# Nanobody variants against a cytotoxin from unclassified Candidatus Omnitrophota

Target cytotoxin: MVHYQVSIPPHVAAVLTHLPPAIKRDAKQALRILSTDPHAGDPLKKELVGLWKYRIRSFRIVYRIVAEPRMIRVMGVAPRSTIYDMVRAVIRQRET

Starting nanobody, numbered sequentially along the chain: QVQLVESGGGLVQPRGSLRLSCAASGFPLRLAVMSWYRQAPGKEREMVSTIFGDDAYKNYSDSVKGRFTISRDNAKNTVYLHMNSLKPEDTAVYYCNAITFTPAPWGQGTQVTVSS

Computed backbone of the complex, before any changes:
């Protein structure tokens, strides 16, 4: 079966270690699912076209699917109320 | 540039209360995951509490659950730690930290001393 490596930048890794226990457990499971089925989430639109989201209760994982090498690049993990603004900020920092 | 300045520590009697403040500058607080840590002499720095988003999601270490409350004021760009029912075991230097794309440097911290 095709397996995607999950790339977690240091700031996202720190967020994961700070999550409430139930959310942390669900996030770990979600990443396992995405590593074998990267399209299990939903594609994002507008300025976030090319990115995907995966729902974990009230939290979201936002990620990019990279075909070569096969990789899931995690962009952020946060409540749905803030995740998209956080990801936009990360993208804007990289553009400068 | 990102700066975090802790304040509000002091000497307090057991079962007393304190409110710590963490003033943040150089980034909007609402876009950061904010956390309080503490380090007692001879021990590793440990997470105390974390706040996600607009105060809806908070996490606490087992040792402080029910006694400490984390909150934020986005207009003042400040995070608080309300500490109640203090114990000598809570004696430590307390630090705040921002988990952002660009790592925030640690501040000097604020000393909390609970008399034994």
């Amino acid at each position: 079966m095709v397996h995607y490596q999950v790339s977690i930048p240091p700031h996202v890794a720190a967020v994961l270690t700070h999550l409430p226990p139930a959310i942390k457990r669900d996030a770990k499971q979600a990443l396992r699912i995405l590593s074998t089925d990267p399209h299990a989430g939903d594609p994002l639109k507008k300025e976030l076209v090319g990115l995907w989201k995966y729902r974990i209760r009230s939290f979201r994982i936002v990620y990019r699917i990279v075909a070569e090498p096969r990789m899931i690049r995690v962009m952020g993990v946060a409540p749905r109320s803030t995740i998209y603004d956080m990801v936009r900020a990360v993208i804007r920092q990289r553009e400068t | 540039q990102v700066q975090l300045v802790e304040s509000g520590g002091g000497l307090v009697q057991p079962r007393g209360s304190l409110r710590l403040s963490c003033a943040a500058s150089g980034f909007p607080l609402r876009l950061a995951v904010m956390s309080w840590y503490r380090q007692a002499p001879g021990k590793e720095r440990e997470m105390v509490s974390t706040i996600f988003g607009d105060d809806a999601y908070k996490n606490y270490s087992d040792s402080v659950k029910g006694r400490f409350t984390i909150s934020r004021d986005n207009a003042k760009n400040t995070v608080y730690l309300h500490m109640n029912s203090l114990k000598p075991e809570d004696t430590a230097v307390y630090y705040c930290n921002a988990i952002t794309f660009t790592p925030a440097p640690w501040g000097q911290g604020t000393q909390v001393t609970v008399s034994s």

All structures and effects described here came from computational prediction and may not match real binding.

## Phenylalanine 101 to tyrosine, threonine 102 to leucine

In the binder's CDR3 loop, Phe101 lay against the target's His11, Val90 and Arg94, while Thr102 grazed the target's Gln93. In the variant with both edits, predicted recognition of the target was better, and it became the current lead.

Tyr101 kept the target's His11 and Val90 and exchanged Arg94 for Ala89 and Gln93. Leu102 still only grazed Gln93. A ring with a polar tip may have suited this partly polar helical surface, though neither edit was tested alone.

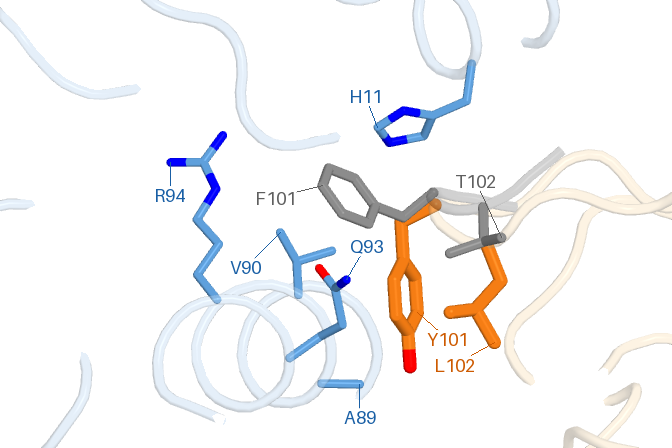
Phenylalanine 101 to tyrosine and threonine 102 to leucine near the target's His11, Ala89, Val90, Gln93 and Arg94, with old side chains gray, new ones orange and target residues blue. These views use one predicted model apiece and draw its polar contacts as dashes; the discussion ignores those that don't recur across predictions.

## Tyrosine 57 to arginine

The binder's Tyr57, in CDR2, hydrogen-bonded to the target's Ser58 and rested against Phe59 and Pro79. Predicted affinity after the edit stood far below that of the current lead.

The variant could not be placed reliably on the target. Arginine probably brought an unwelcome positive charge to a largely nonpolar patch bordered by the target's own arginines.

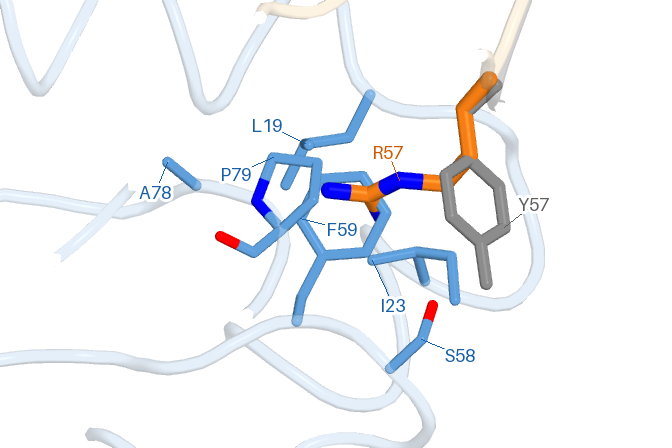
Tyrosine 57 to arginine, overlaid on the lead's pose, near the target's Ser58, Phe59 and Pro79.

## Aspartate 54 to glutamate, isoleucine 99 to valine

The binder's Asp54, in CDR2, brushed the target's Ser81 and Thr82. Its Ile99, in CDR3, sat against the target's helix at His11, Ala14, Val15 and His18. Modelling the pair suggested much poorer binding.

Glu54 stayed marginal, while Val99 lost both target histidines and the binder's Tyr101 left the target's Gln93. Valine, a carbon shorter, probably covered the helix less well, although the glutamate may have contributed.

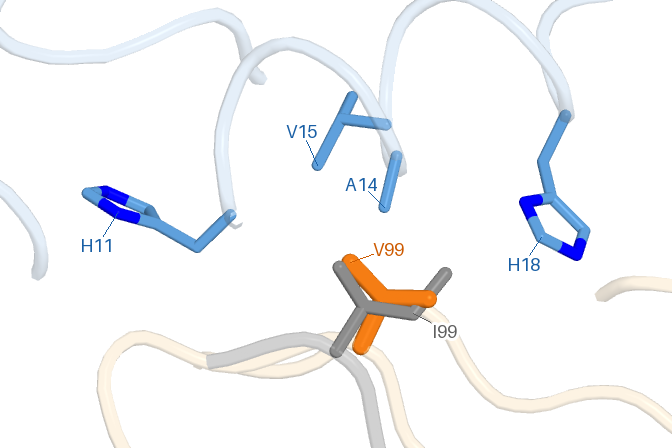
Isoleucine 99 to valine beside the target's His11, Ala14, Val15 and His18.

## Tyrosine 57 to asparagine, proline 103 to glycine

The binder's Tyr57 met the target's Ser58, Phe59 and Pro79, whereas Pro103 in CDR3 had no lasting target contact. This variant's predicted grip was tighter than before, and it became the current lead.

Asn57 touched only the target's Phe59, and Gly103 made no steady contact. Elsewhere, the binder's Leu31, Asp54 and Leu102 gained the target's Met86, Pro79 and Gln93, respectively, while its Tyr101 lost Gln93. A smaller side chain or a more flexible CDR3 may have let the binder settle differently.

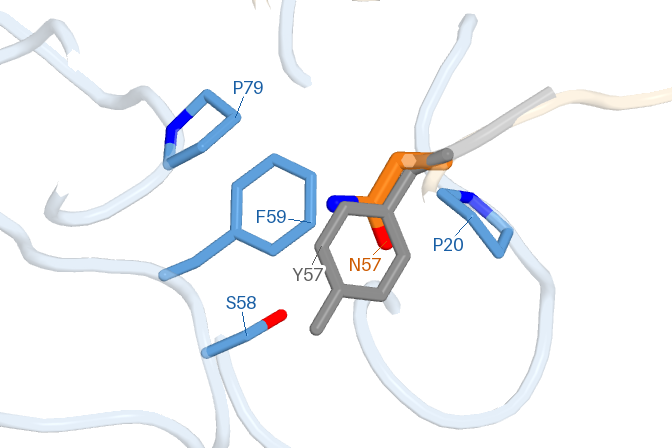
Tyrosine 57 to asparagine near the target's Pro20, Ser58, Phe59 and Pro79.

## Phenylalanine 52 to tyrosine, aspartate 54 to tyrosine

The binder's Phe52, in CDR2, nestled among the target's His18, Leu19, Pro20, Phe59 and Pro79, and its Asp54 also touched Pro79. The prediction flagged this variant as probably far looser than the current lead.

No dependable binding arrangement emerged. A hydroxyl at 52 may have been hard to bury in mostly nonpolar surroundings, or the ring at 54 may have been too bulky.

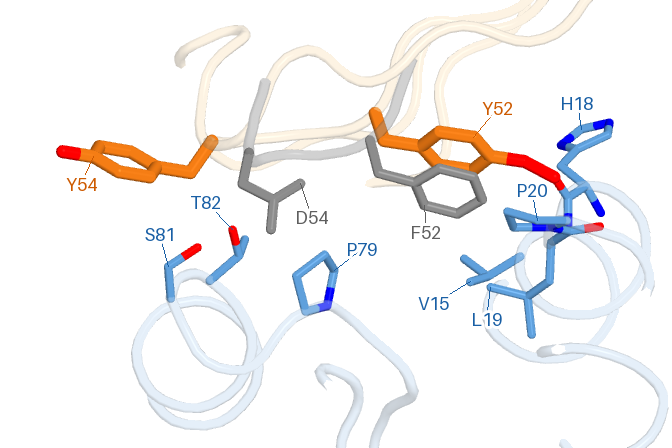
Phenylalanine 52 and aspartate 54 to tyrosine near the target's His18, Leu19, Pro20, Pro79 and Thr82.

## Isoleucine 99 to alanine

The binder's Ile99 spanned the target's His11, Ala14, Val15 and His18. For complex formation, the predicted consequence of this edit was a loss.

Ala99 reached only the target's Ala14. The binder's Val33 gained contact with the target's His18 and its Ser35 hydrogen-bonded to it, apparently without making up the difference. This single edit suggested that the helix needed a sizeable hydrophobic partner.

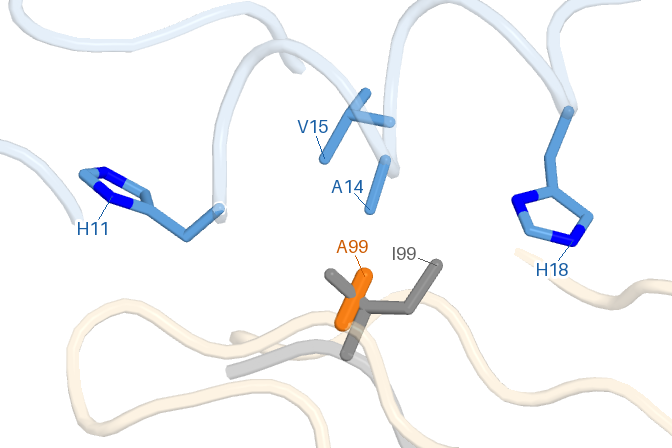
Isoleucine 99 to alanine beside the target's His11, Ala14, Val15 and His18.

## Glycine 53 to serine, tyrosine 101 to methionine

The binder's Gly53, in CDR2, skimmed the target's Pro79 and Thr82, and its Tyr101 lay against the target's Ala89 and Val90. In this variant, predicted recognition was much poorer.

Ser53 hydrogen-bonded to the target's Thr82 and Met101 touched His11 and Val90, but the binder's Phe52 lost the target's Pro79. Serine may have nudged CDR2 aside, or flexible methionine may have been a poor substitute for a flat ring.

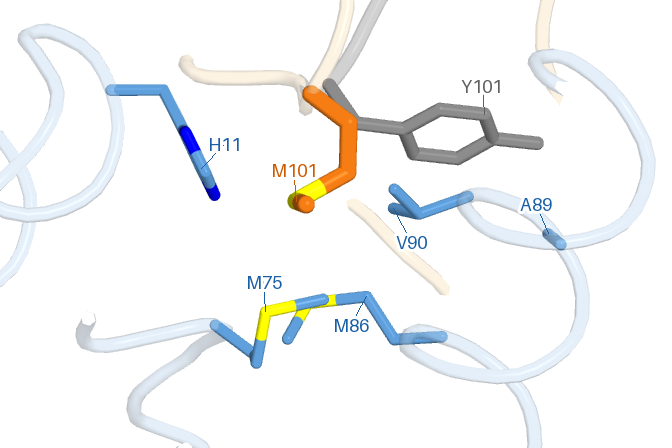
Tyrosine 101 to methionine near the target's His11, Met86, Ala89 and Val90.

## Leucine 29 to phenylalanine

The binder's Leu29, in CDR1, had no persistent contact with the target. Predicted affinity after the edit stood above that of the current lead, which this variant replaced.

Phe29 made no steady contact either, and the binder's Val33 and Leu102 lost the target's Val15 and Gln93, respectively. The contacts did not explain the gain. The ring may have helped shape CDR1 from within.

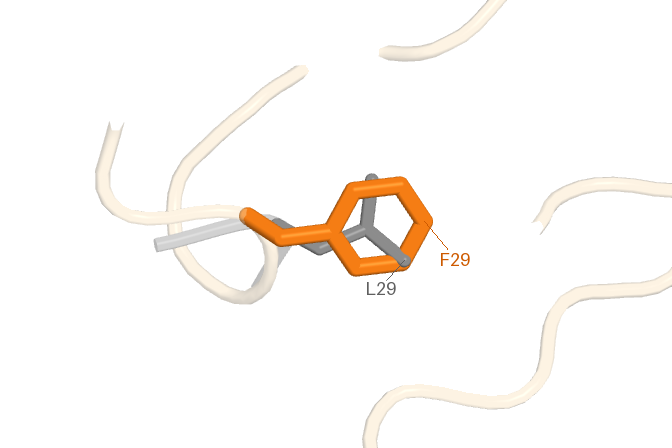
Leucine 29 to phenylalanine, with no target residue close enough to draw.

## Phenylalanine 52 to tyrosine, asparagine 57 to arginine

The binder's Phe52 occupied the patch between the target's His18 and Pro79, and its Asn57 touched the target's Phe59. Modelling these edits suggested much poorer binding.

The position of the binder became uncertain. Arginine at 57 had already been harmful alone in an earlier lead and could have accounted for the loss, leaving the effect of Tyr52 unresolved.

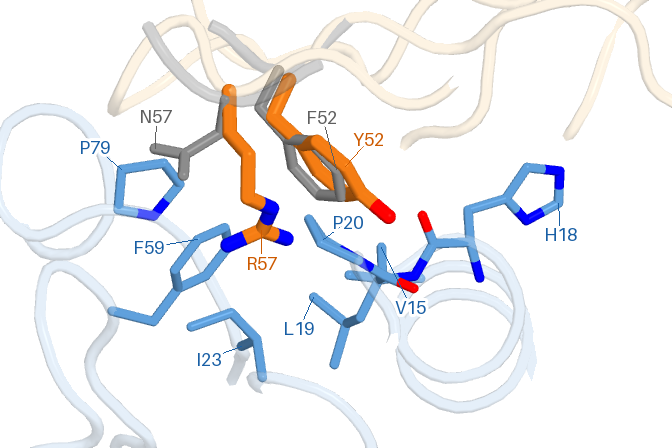
Phenylalanine 52 to tyrosine and asparagine 57 to arginine, overlaid on the lead's pose, near the target's His18, Leu19, Pro20, Phe59 and Pro79.

## Serine 35 to threonine, tyrosine 101 to glutamate

The binder's Ser35, in CDR1, just reached the target's His18. Its Tyr101 now covered the target's His11, Ala89, Val90 and Gln93. This variant's predicted grip was far looser than before.

No trustworthy complex was obtained. Glutamate seemed the likelier cause, since it replaced a ring with a charge beside nonpolar side chains, but threonine was not tested separately.

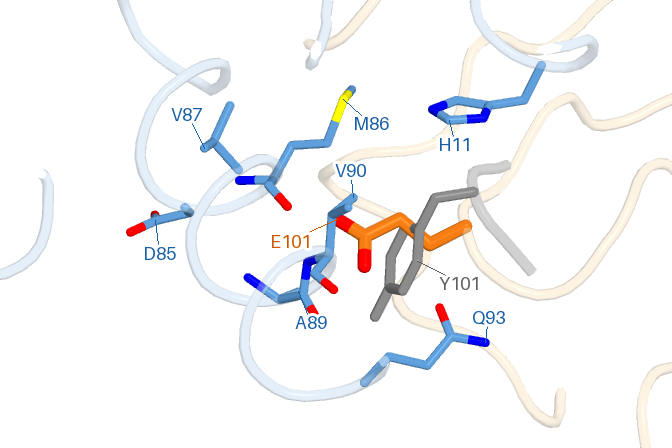
Tyrosine 101 to glutamate, overlaid on the lead's pose, near the target's His11, Ala89, Val90 and Gln93.

## Threonine 50 to methionine, asparagine 57 to tyrosine

In CDR2, the binder's Thr50 rested against the target's His18, and its Asn57 against the target's Phe59. The prediction flagged the pair as probably far looser than the current lead.

Met50 kept the target's His18, and Tyr57 regained its hydrogen bond to Ser58. However, the binder's Phe52 and Asp54 both lost the target's Pro79, and its Asn59 lost a hydrogen bond to the target's Leu19 backbone. The added bulk may have displaced CDR2.

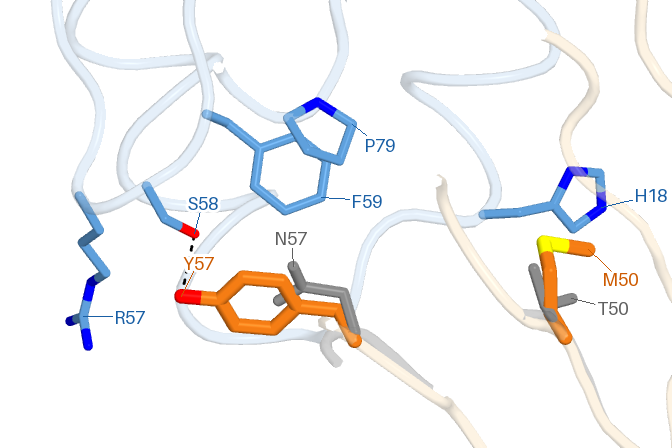
Threonine 50 to methionine and asparagine 57 to tyrosine near the target's His18, Ser58, Phe59 and Pro79.

## Arginine 30 to alanine, aspartate 54 to glutamate

The binder's Arg30, in CDR1, formed a salt bridge with the target's Asp85, hydrogen-bonded to the Ser81 backbone and leaned on Thr82. Its Asp54 touched the target's Pro79. The predicted consequence for complex formation was a large loss.

The variant had no well-defined placement. Alanine could supply neither the salt bridge nor the hydrogen bond, a plausible cause, although Glu54 had also appeared in an earlier poor variant.

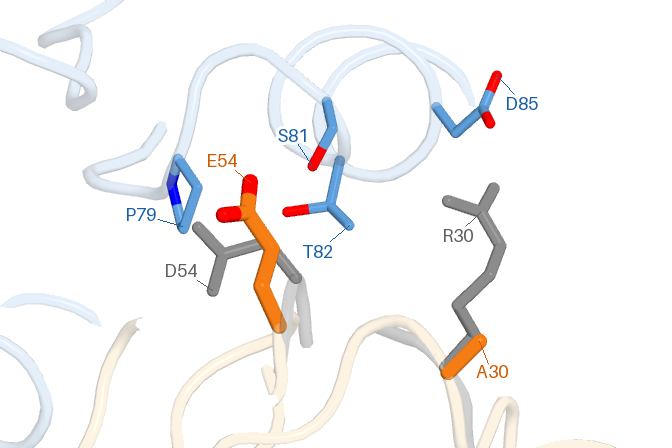
Arginine 30 to alanine and aspartate 54 to glutamate, overlaid on the lead's pose, near the target's Pro79, Ser81, Thr82 and Asp85.

## Phenylalanine 52 to isoleucine, leucine 102 to phenylalanine

The binder's Phe52 contacted the target's His18, Leu19, Pro20, Phe59 and Pro79, while its Leu102 lightly touched the target's Gln93. In this variant, predicted recognition was much poorer.

Ile52 lost the target's His18 and Pro20, and the binder's Asp54 lost Pro79. Phe102 reached the target's Ala89 and Gln93, and the binder's Val33 regained Val15. These peripheral gains may not have offset the missing ring at 52.

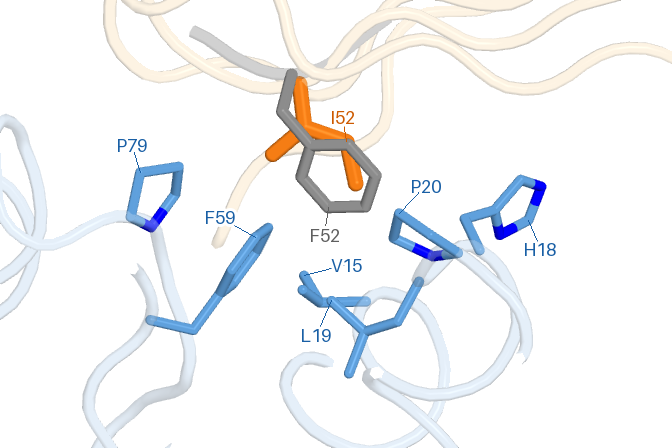
Phenylalanine 52 to isoleucine among the target's His18, Leu19, Pro20, Phe59 and Pro79.

## Threonine 50 to histidine, asparagine 57 to methionine

The binder's Thr50 and Asn57 touched the target's His18 and Phe59, respectively. Predicted affinity after these edits stood far below that of the current lead.

Both contacts survived, and His50 added a hydrogen bond to the target's His18 backbone. The binder's Asn59 gained the target's Pro20 but again lost its bond to the Leu19 backbone. Enlarging 50 and 57 together may have crowded this neighbor.

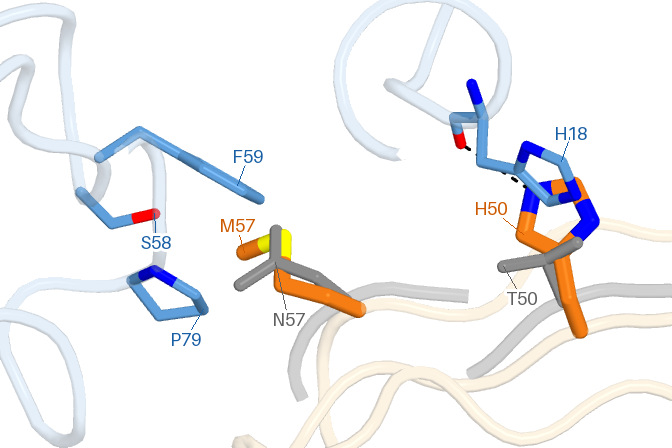
Threonine 50 to histidine and asparagine 57 to methionine near the target's His18, Ser58, Phe59 and Pro79.

## Serine 35 to leucine

The binder's Ser35 made only glancing contact with the target's His18. Modelling the edit suggested essentially unchanged binding, and the current lead was kept.

Leu35 settled against the target's His18, and the binder's Phe52 gained the target's Val15. There seemed to be room for a larger side chain, but little reward for filling it.

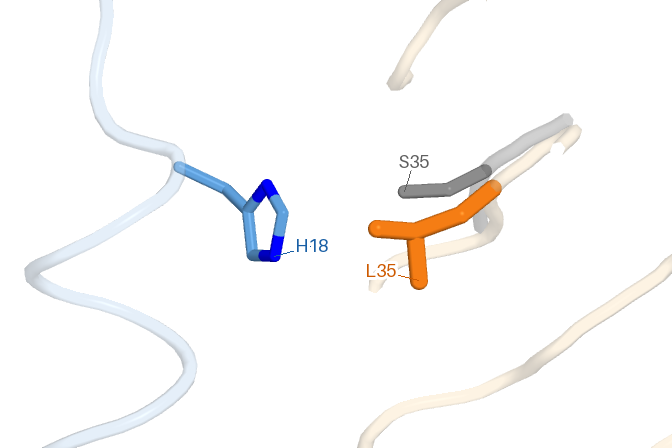
Serine 35 to leucine beside the target's His18.

## Phenylalanine 52 to isoleucine, tyrosine 101 to lysine

The binder's Phe52 sat between the target's His18 and Pro79, and its Tyr101 lay across the target's His11, Ala89, Val90 and Gln93. This variant's predicted grip was far looser than before.

No reliable arrangement was found. Removing both rings and putting a charge at 101 probably weakened both patches, though the edits could not be separated.

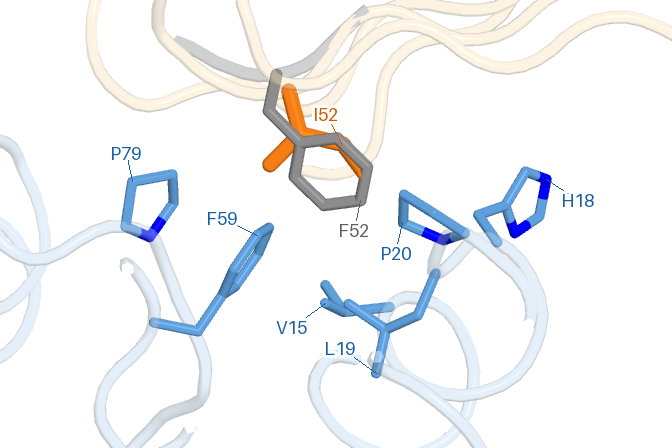
Phenylalanine 52 to isoleucine, overlaid on the lead's pose, among the target's His18, Leu19, Pro20, Phe59 and Pro79.

## The final design and the target's preferences

The best design overall carried leucine 29 to phenylalanine, tyrosine 57 to asparagine, phenylalanine 101 to tyrosine, threonine 102 to leucine and proline 103 to glycine. Its interface was confidently modelled, and its predicted binding was far better than at the start.

Final nanobody: QVQLVESGGGLVQPRGSLRLSCAASGFPFRLAVMSWYRQAPGKEREMVSTIFGDDANKNYSDSVKGRFTISRDNAKNTVYLHMNSLKPEDTAVYYCNAITYLGAPWGQGTQVTVSS

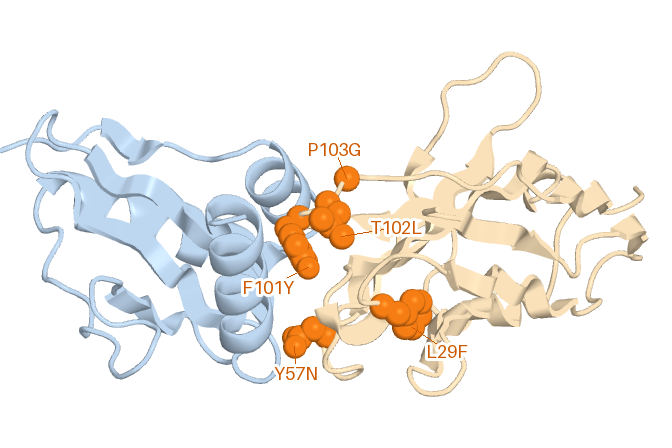
The whole final complex, with the target pale blue, the binder pale orange and side chains that differ from the start as orange spheres.

The predictions favored a binder with three hydrophobic anchors: phenylalanine at 52 between the target's His18 and Pro79, isoleucine at 99 along its His11 helix, and an aromatic ring at 101 against its Ala89 and Val90. Around these, the binder's Arg30 paired with the target's Asp85, its framework Tyr37 hydrogen-bonded to the target's His18, and its Asn59 bonded to the target's Leu19 backbone. Compact polar residues at binder positions 50 and 57 and phenylalanine at 29 completed the favored design.

The clearest things to avoid, each shown by a single edit, were arginine at binder position 57 and alanine at 99. Paired edits also argued against replacing Phe52, Gly53, Asp54 or Arg30, putting a charge or methionine at 101, and enlarging 50 and 57 together. New hydrogen bonds did not improve predicted binding when established contacts were lost alongside them.